Swapping residues in a minibinder against a bacterial CdiA-CT RNase A domain

The target is a bacterial CdiA-CT RNase A domain-containing protein from Enterobacterales.

Target sequence: MKIWGHAIRGHVGKINAQLLARFEADPKIRASSTFTDMKTADWAIGNGVAANQDKISAFMAGSDTRIILNYESSTNIGRVIYKGQTKSIDSNKVVIVIDKDPLMPNGYRIQTAYPR

Starting binder sequence: MPDWKEVIRTMYNKLYPFLVDIAKNFKDKEVREKAATIASIMKYTYDNIDKFSQAQLQKIAEMLDEMVLELVLKDKEFKRLFVKYMQQ

The predicted pose of the binder on its target:
């Protein structure tokens, strides 16, 4: 498990019933999603970071403390249920939220990540 | 590629004790019987996990997911207990 595993655990390996249950726990969310498993999540996040290195470099040089990155995989990496639906849709799109963190060797951490 | 053994193990570890309790204690007989069926399939698959291919495990996991979803959608008390259980 990569160093971000704790931060993303709520978005990994969930069944459709768990995805639906999240709308009950947090009525404000408009989508509930999961990576298929941790191996897939680690792969998708690693590639997403690699593909967005230019944006991360610019972010680290600037004053913003958070950046939201998008990555489109060549294969499906998870599933999304949109509010009002009961069936999930396969997704190849990843959102990665990065915060500056001076305690990290590279100065940032994965705050969360999830399929969209 | 997903590791469908880990998907099955995660489902079993998270849901098997809950489903066994539902199968023993839930008021509605139809819900008890369906929970028992899901629990039985989960346990058999978990106990024999090395005897299945990845494709077979994927199909089993998808079937189990759908069966649990059907209970959540059909019975309000089951849904309430499931939501509470998942928040622990």
């Amino acid at each position: 498990m990569k160093i971000w595993g704790h931060a993303i655990r709520g978005h990994v390996g969930k069944i459709n019933a768990q995805l639906l249950a999240r709308f009950e726990a947090d009525p404000k969310i408009r989508a509930s999603s999961t990576f298929t498993d941790m191996k897939t999540a680690d792969w998708a996040i690693g590639n997403g970071v690699a593909a967005n290195q230019d944006k991360i470099s610019a972010f680290m040089a600037g004053s913003d403390t958070r950046i939201i990155l998008n990555y489109e995989s060549s294969t499906n990496i998870g599933r999304v249920i949109y509010k009002g639906q009961t069936k999930s849709i396969d997704s190849n799109k990843v959102v990665i939220v990065i915060d500056k963190d001076p305690l990290m060797p590279n100065g940032y951490r994965i705050q969360t990540a999830y399929p969209r | 590629m997903p590791d469908w053994k880990e998907v099955i193990r995660t489902m079993y570890n998270k849901l098997y004790p809950f489903l066994v309790d539902i199968a023993k204690n839930f008021k509605d007989k139809e819900v008890r019987e369906k929970a028992a069926t899901i629990a039985s399939i989960m346990k058999y698959t978990y106990d024999n996990i090395d005897k299945f291919s990845q494709a077979q495990l994927q199909k089993i996991a998808e079937m189990l997911d759908e069966m649990v979803l059907e209970l959540v959608l059909k019975d309000k008390e089951f849904k309430r207990l499931f939501v509470k259980y998942m928040q622990q």

Every structure and outcome here comes from computational prediction, and none from an assay.

Mutant 1. Predicted binding after Pro2Asp is far worse than that of the starting design. The binder's Pro2, in the loop before its first helix, rests against target Thr36. With aspartate there, the model finds no reliable placement for the binder. The swap trades a rigid, nonpolar ring for a negative charge near target Asp37, and either change could be responsible.

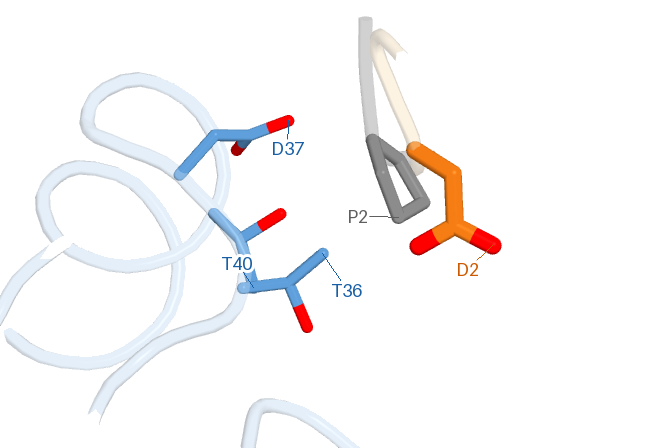
Pro2Asp near target Thr36, Asp37 and Thr40, with the old side chain in gray, the new one in orange and target residues in blue. Each close-up shows one of several predicted models, with close polar atoms joined by dashes; the text counts only contacts that most of the models share.

Mutant 2. The Val7Pro variant is predicted to engage the target much less strongly than the starting design. Val7, early in binder helix 1, only grazes target Thr36 and Asp37, yet replacing it leaves the docking uncertain. Such light contacts do not explain the loss, though proline's constraint on the backbone may contribute.

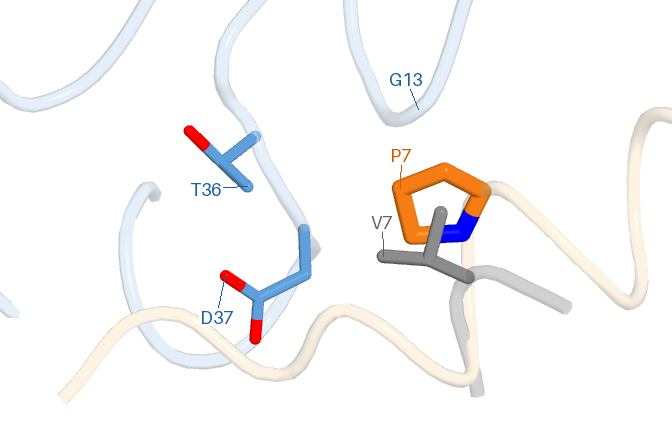
Val7Pro beside target Gly13, Thr36 and Asp37.

Mutant 3. If Lys14Tyr/Asp65Ser is introduced, binding is expected to suffer badly. The binder's Lys14, in helix 1, lies near the like charge of the target's own Lys14. Asp65, in helix 3, packs against target Ile15 and Asn16 and hydrogen bonds to the Asn16 backbone. The mutant has no dependable binding mode. Losing the aspartate may outweigh any relief from repulsion, but the swaps cannot be judged separately.

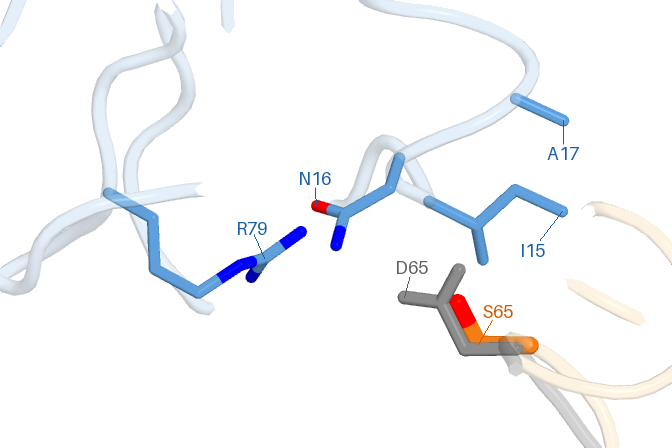
Asp65Ser with target Ile15, Asn16, Ala17 and Arg79.

Mutant 4. Modelled binding after Val7Pro/Lys14Asp is better than that of the starting design. The binder's new Asp14 forms a salt bridge with target Lys14 and a hydrogen bond to Gln18. Pro7 just brushes target Thr36, while binder Glu6 now meets Asp37, despite their like charges, and hydrogen bonds to the Met38 backbone. Since Val7Pro alone fared poorly, turning repulsion into attraction at position 14 probably drives the gain. Both swaps are carried forward.

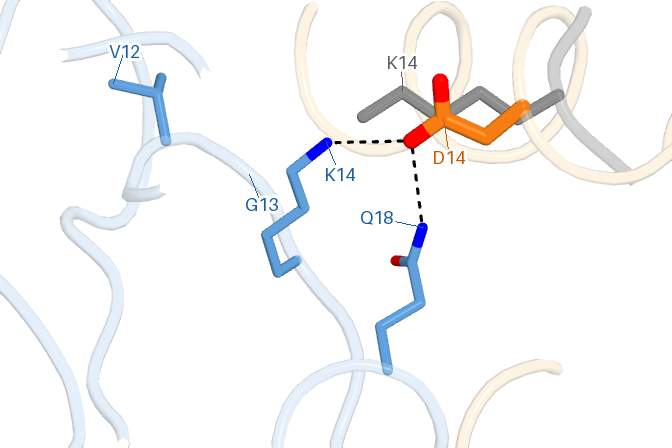
Lys14Asp among target Val12, Gly13, Lys14 and Gln18.

Mutant 5. The Glu66Ala variant is computed to hold the target far less strongly than the best design so far. Glu66, in binder helix 3, forms a salt bridge with Lys87 on a target loop. Alanine makes no lasting contact, and binder Leu69 also leaves Lys87. Binder Asp65 and Val68 gain contacts with target Ala17, and Leu69 with Leu20, suggesting that the helix shifts once its charge partner is out of reach.

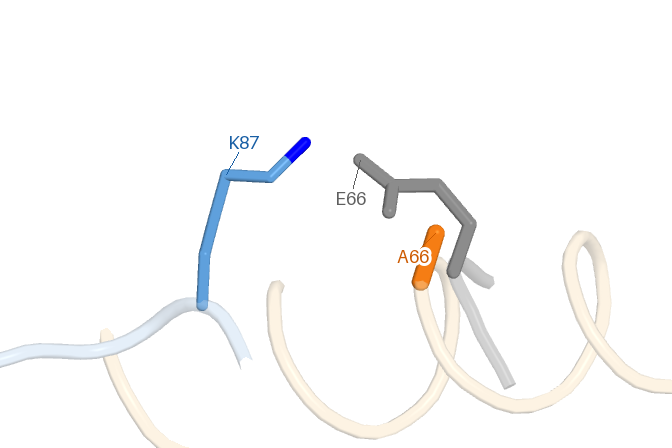
Glu66Ala opposite target Lys87.

Mutant 6. With Ala61Met, the predicted verdict for binding is improvement. Ala61, in binder helix 3, has no consistent contact with the target. Methionine reaches target Ile15, and binder Pro7 now settles against Asp37. A longer, flexible nonpolar side chain plausibly helps by covering more of the hydrophobic isoleucine. This mutant becomes the best design so far.

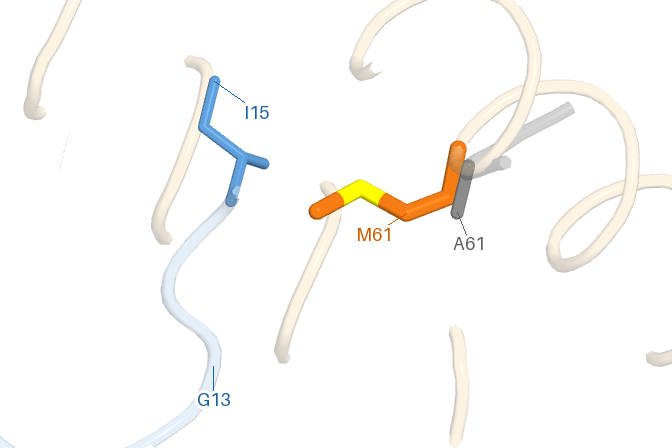
Ala61Met near target Gly13 and Ile15.

Mutant 7. Binding after Gln87Asp is predicted to be far worse than that of the best design so far. Gln87, at the end of binder helix 4, lies against target Ala25, which the shorter aspartate scarcely reaches. That seems a small loss for so large an effect. A negative charge close to target Glu24 might add to the cost, although the contacts do not show this.

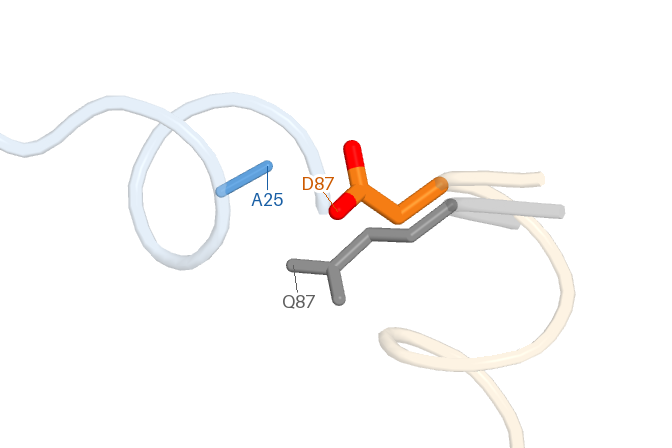
Gln87Asp next to target Ala25.

Mutant 8. In the model, the Leu15Phe variant binds less strongly than the best design so far. Leu15, in binder helix 1, lightly touches target Ile15, whereas phenylalanine packs against both Ile15 and Gln18. However, binder Asp14 loses its salt bridge to target Lys14 and its hydrogen bond to Gln18, and binder Met86 leaves Ala21. The ring appears to win its packing by displacing more useful interactions.

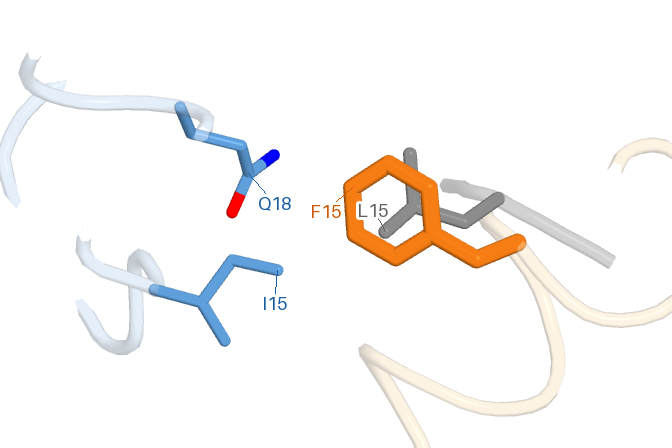
Leu15Phe facing target Ile15 and Gln18.

Mutant 9. If Trp4Ser/Pro7Thr is introduced, the forecast for binding is severe impairment. In binder helix 1, Trp4 covers target Thr36 and Pro7 rests on Asp37. Ser4 loses touch with the target, and Thr7 hydrogen bonds to the Thr36 backbone instead. Binder Glu6 lets go of target Met38. New contacts elsewhere, including binder Thr10 on target Gly13, apparently do not compensate, but neither swap can be blamed alone.

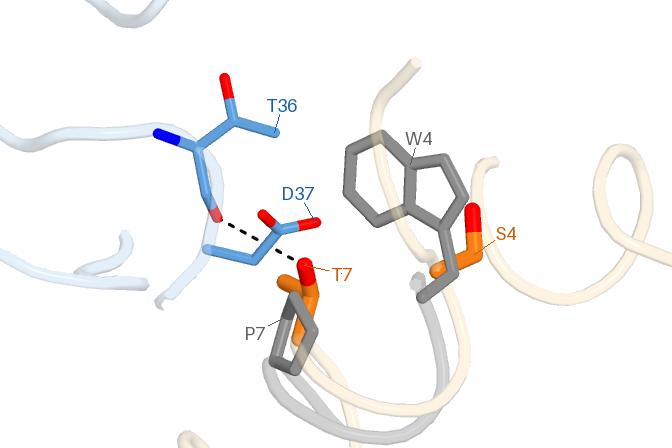
Trp4Ser/Pro7Thr beside target Thr36 and Asp37.

Mutant 10. Computed binding after Thr10Leu is better than that of the best design so far. Thr10, in binder helix 1, skims the target loop at Val12, Gly13 and Lys14. Leucine packs against Val12, a nonpolar pairing that likely explains the gain, even though binder Met61 loses its contact with target Ile15. Leu10 is kept, joining Pro7, Asp14 and Met61.

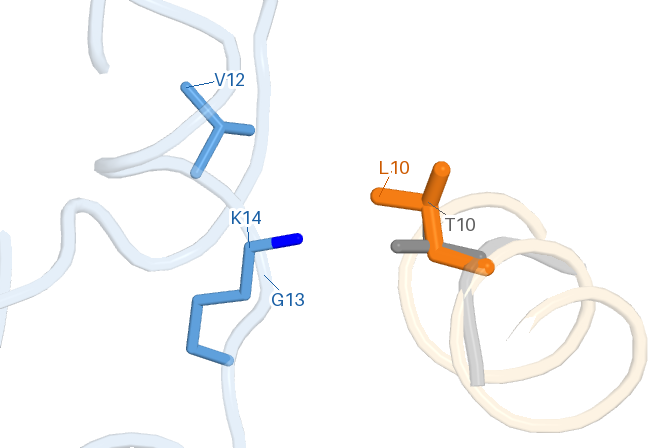
Thr10Leu along target Val12, Gly13 and Lys14.

Mutant 11. The Leu69Ala variant is expected to engage the target much more weakly than the best design so far. Leu69, in binder helix 3, spans target Asn16 and Lys87. With alanine, the model cannot position the binder with confidence. A methyl group is presumably too short to reach both. Even polar residues like these have carbon atoms for a leucine to pack against.

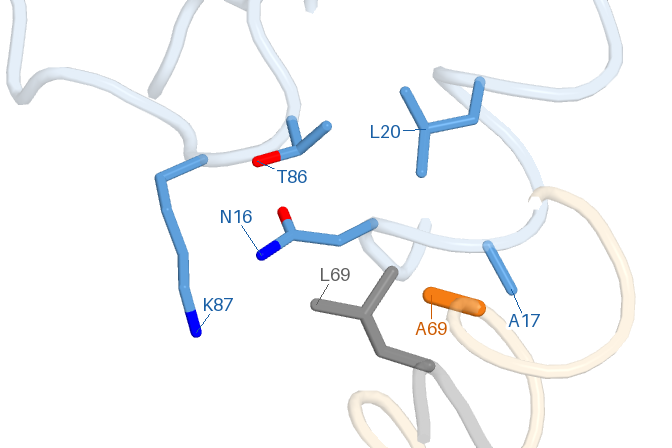
Leu69Ala amid target Asn16, Ala17, Leu20, Thr86 and Lys87.

Mutant 12. With Asp14Glu, the prediction for binding is essentially no change. The binder's glutamate keeps the salt bridge to target Lys14 and the hydrogen bond to Gln18. This suggests that the carboxylate matters more here than the exact length of the side chain. With nothing clearly gained, Asp14 stays.

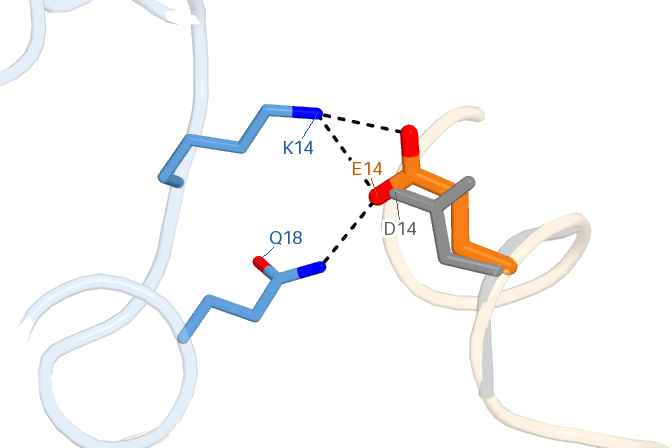
Asp14Glu with target Lys14 and Gln18.

Mutant 13. Predicted binding after Phe82Met is worse than that of the best design so far. Phe82, in binder helix 4, lies across Ala17, Gln18 and Ala21 of a target helix. Methionine keeps Ala17 and Gln18 but misses Ala21, and binder Gln87 leaves Ala25, although Met61 regains Ile15. The small alanines probably leave a shallow surface that a broad ring covers better than a slender chain.

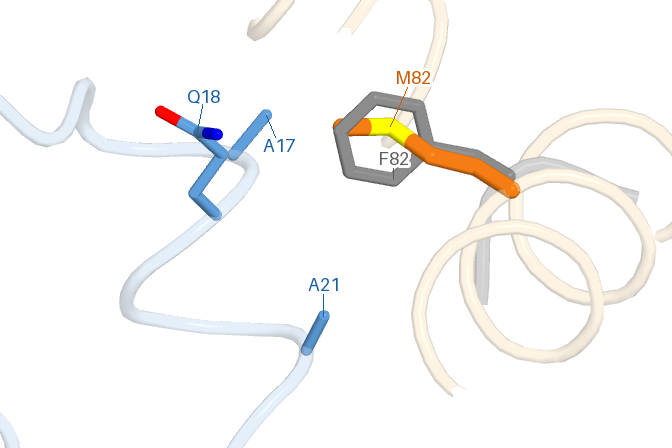
Phe82Met over target Ala17, Gln18 and Ala21.

Mutant 14. The Leu15Asn/Leu73Gln variant is modelled as binding far less strongly than the best design so far. In that design, binder Leu15 packs against target Ile15, and Leu73, in helix 3, against Thr86. Asn15 only grazes Ile15 and Gln18, and Gln73 makes no stable contact. Binder Asp65 also loses a salt bridge to target Arg79, and Leu69 leaves Asn16. Polar amides seem poor substitutes for this packing, though each swap's share is unknown.

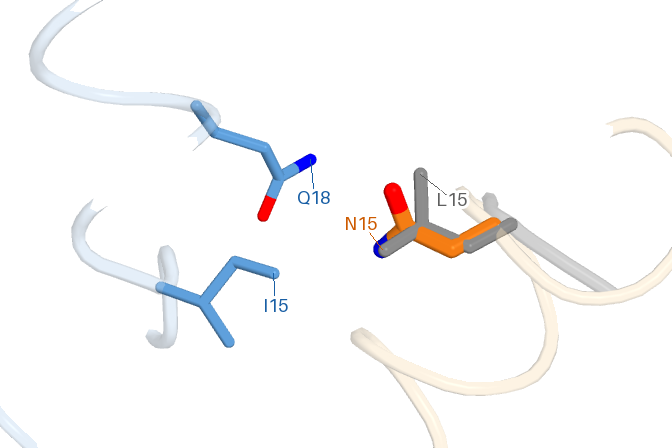
Leu15Asn near target Ile15 and Gln18.

Mutant 15. If Pro7Ala is introduced, binding is expected to fall sharply. Binder Pro7 sits against target Asp37, whereas alanine hardly reaches it or Thr36. Binder Met1 loses its backbone hydrogen bond to target Lys39, and Leu69 leaves Asn16 and Lys87, although Asp3 gains a salt bridge to Lys39. Proline fared badly in the starting background, but here it may help seat the whole binder.

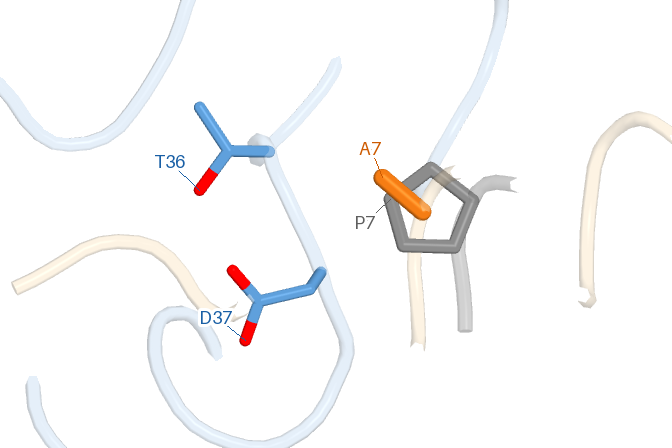
Pro7Ala beside target Thr36 and Asp37.

Mutant 16. Modelled binding after Val68Tyr/Met86Phe is far worse than that of the best design so far. Val68, in binder helix 3, contacts target Ile15, and Met86, in helix 4, contacts Gln18 and Ala21. With both aromatic rings in place, no convincing complex emerges. Crowding at sites that are already filled is a reasonable guess, but it could come from either swap.

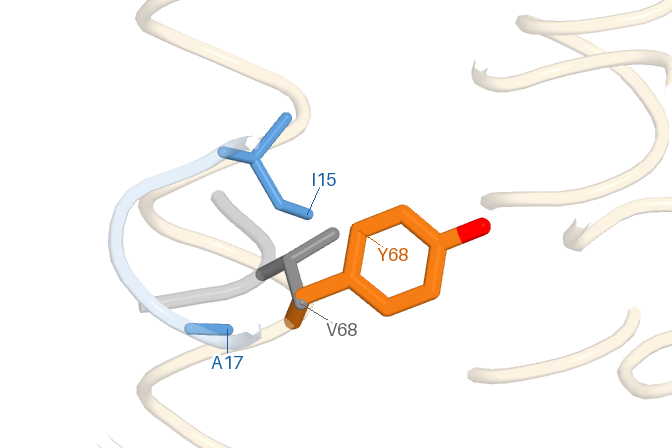
Val68Tyr near target Ile15 and Ala17.

Mutant 17. The Pro7Lys variant is predicted to engage the target far less strongly than the best design so far. The binder's lysine might seem a natural partner for target Asp37, but it hydrogen bonds to the Thr36 backbone and forms no salt bridge. Binder Met1, Trp4 and Glu6 lose contacts with target Lys39, Thr36 and Asp37, respectively. As with alanine, removing the proline seems to unsettle this end of the binder.

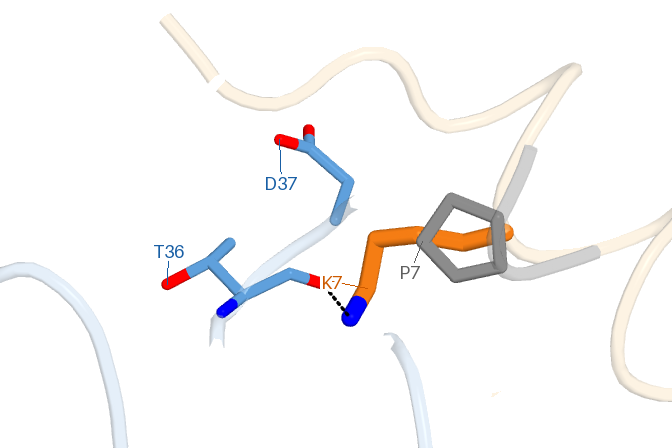
Pro7Lys next to target Thr36 and Asp37.

Mutant 18. With Met1Arg, the computed verdict for binding is little or no change. The binder's first residue hydrogen bonds to target Lys39 through its backbone, so the bond survives the swap. Arginine adds packing against target Trp43, and binder Met61 returns to Ile15, but these bring no clear benefit. Met1 is retained.

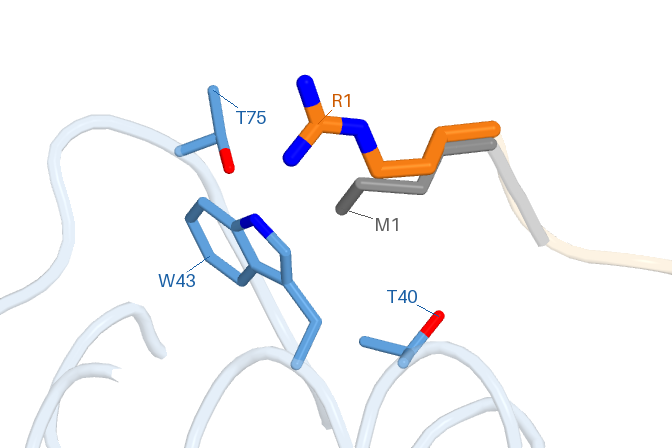
Met1Arg with target Thr40, Trp43 and Thr75.

The best design overall is mutant 10, which carries Val7Pro/Thr10Leu/Lys14Asp/Ala61Met. It is predicted to bind far better than the starting design, and its interface is modelled with confidence.

Final binder sequence: MPDWKEPIRLMYNDLYPFLVDIAKNFKDKEVREKAATIASIMKYTYDNIDKFSQAQLQKIMEMLDEMVLELVLKDKEFKRLFVKYMQQ

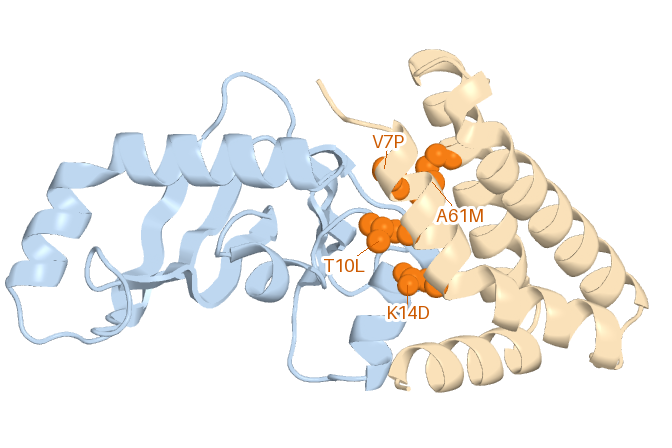
The final complex, with the target in pale blue, the binder in pale orange and side chains that differ from the start as orange spheres.

Around the target's Val12 to Ile15 loop, the predictions favor an acid at binder position 14, either aspartate or glutamate, to meet target Lys14 and Gln18. Nonpolar side chains suit the surroundings, with binder Leu10 on Val12, and Leu15 and Val68 on Ile15. Met61 is also favored, although its contact with Ile15 comes and goes.

In binder helix 3, the predictions favor Leu69 between target Asn16 and Lys87. They also favor Glu66, though its salt bridge to Lys87 is not a steady feature of the final model. Binder Asp65 engages target Asn16 and Arg79, and Leu73 rests on Thr86, but both were changed only in double swaps. In helix 4, Phe82 is preferred over target Ala17, Gln18 and Ala21, and Gln87 beside Ala25. Nearby, binder Val83 and Met86 add packing, and Lys79 pairs with target Glu24.

Near target Thr36 and Asp37, the predictions favor keeping binder Pro2, with Trp4 alongside, and Pro7 once the other retained swaps are present. They disfavor aspartate at binder positions 2 and 87, alanine at 66 and 69, and a bulky ring at 15. An added contact is not enough in itself, since several mutants that gain one while disturbing established interactions are predicted to bind more weakly.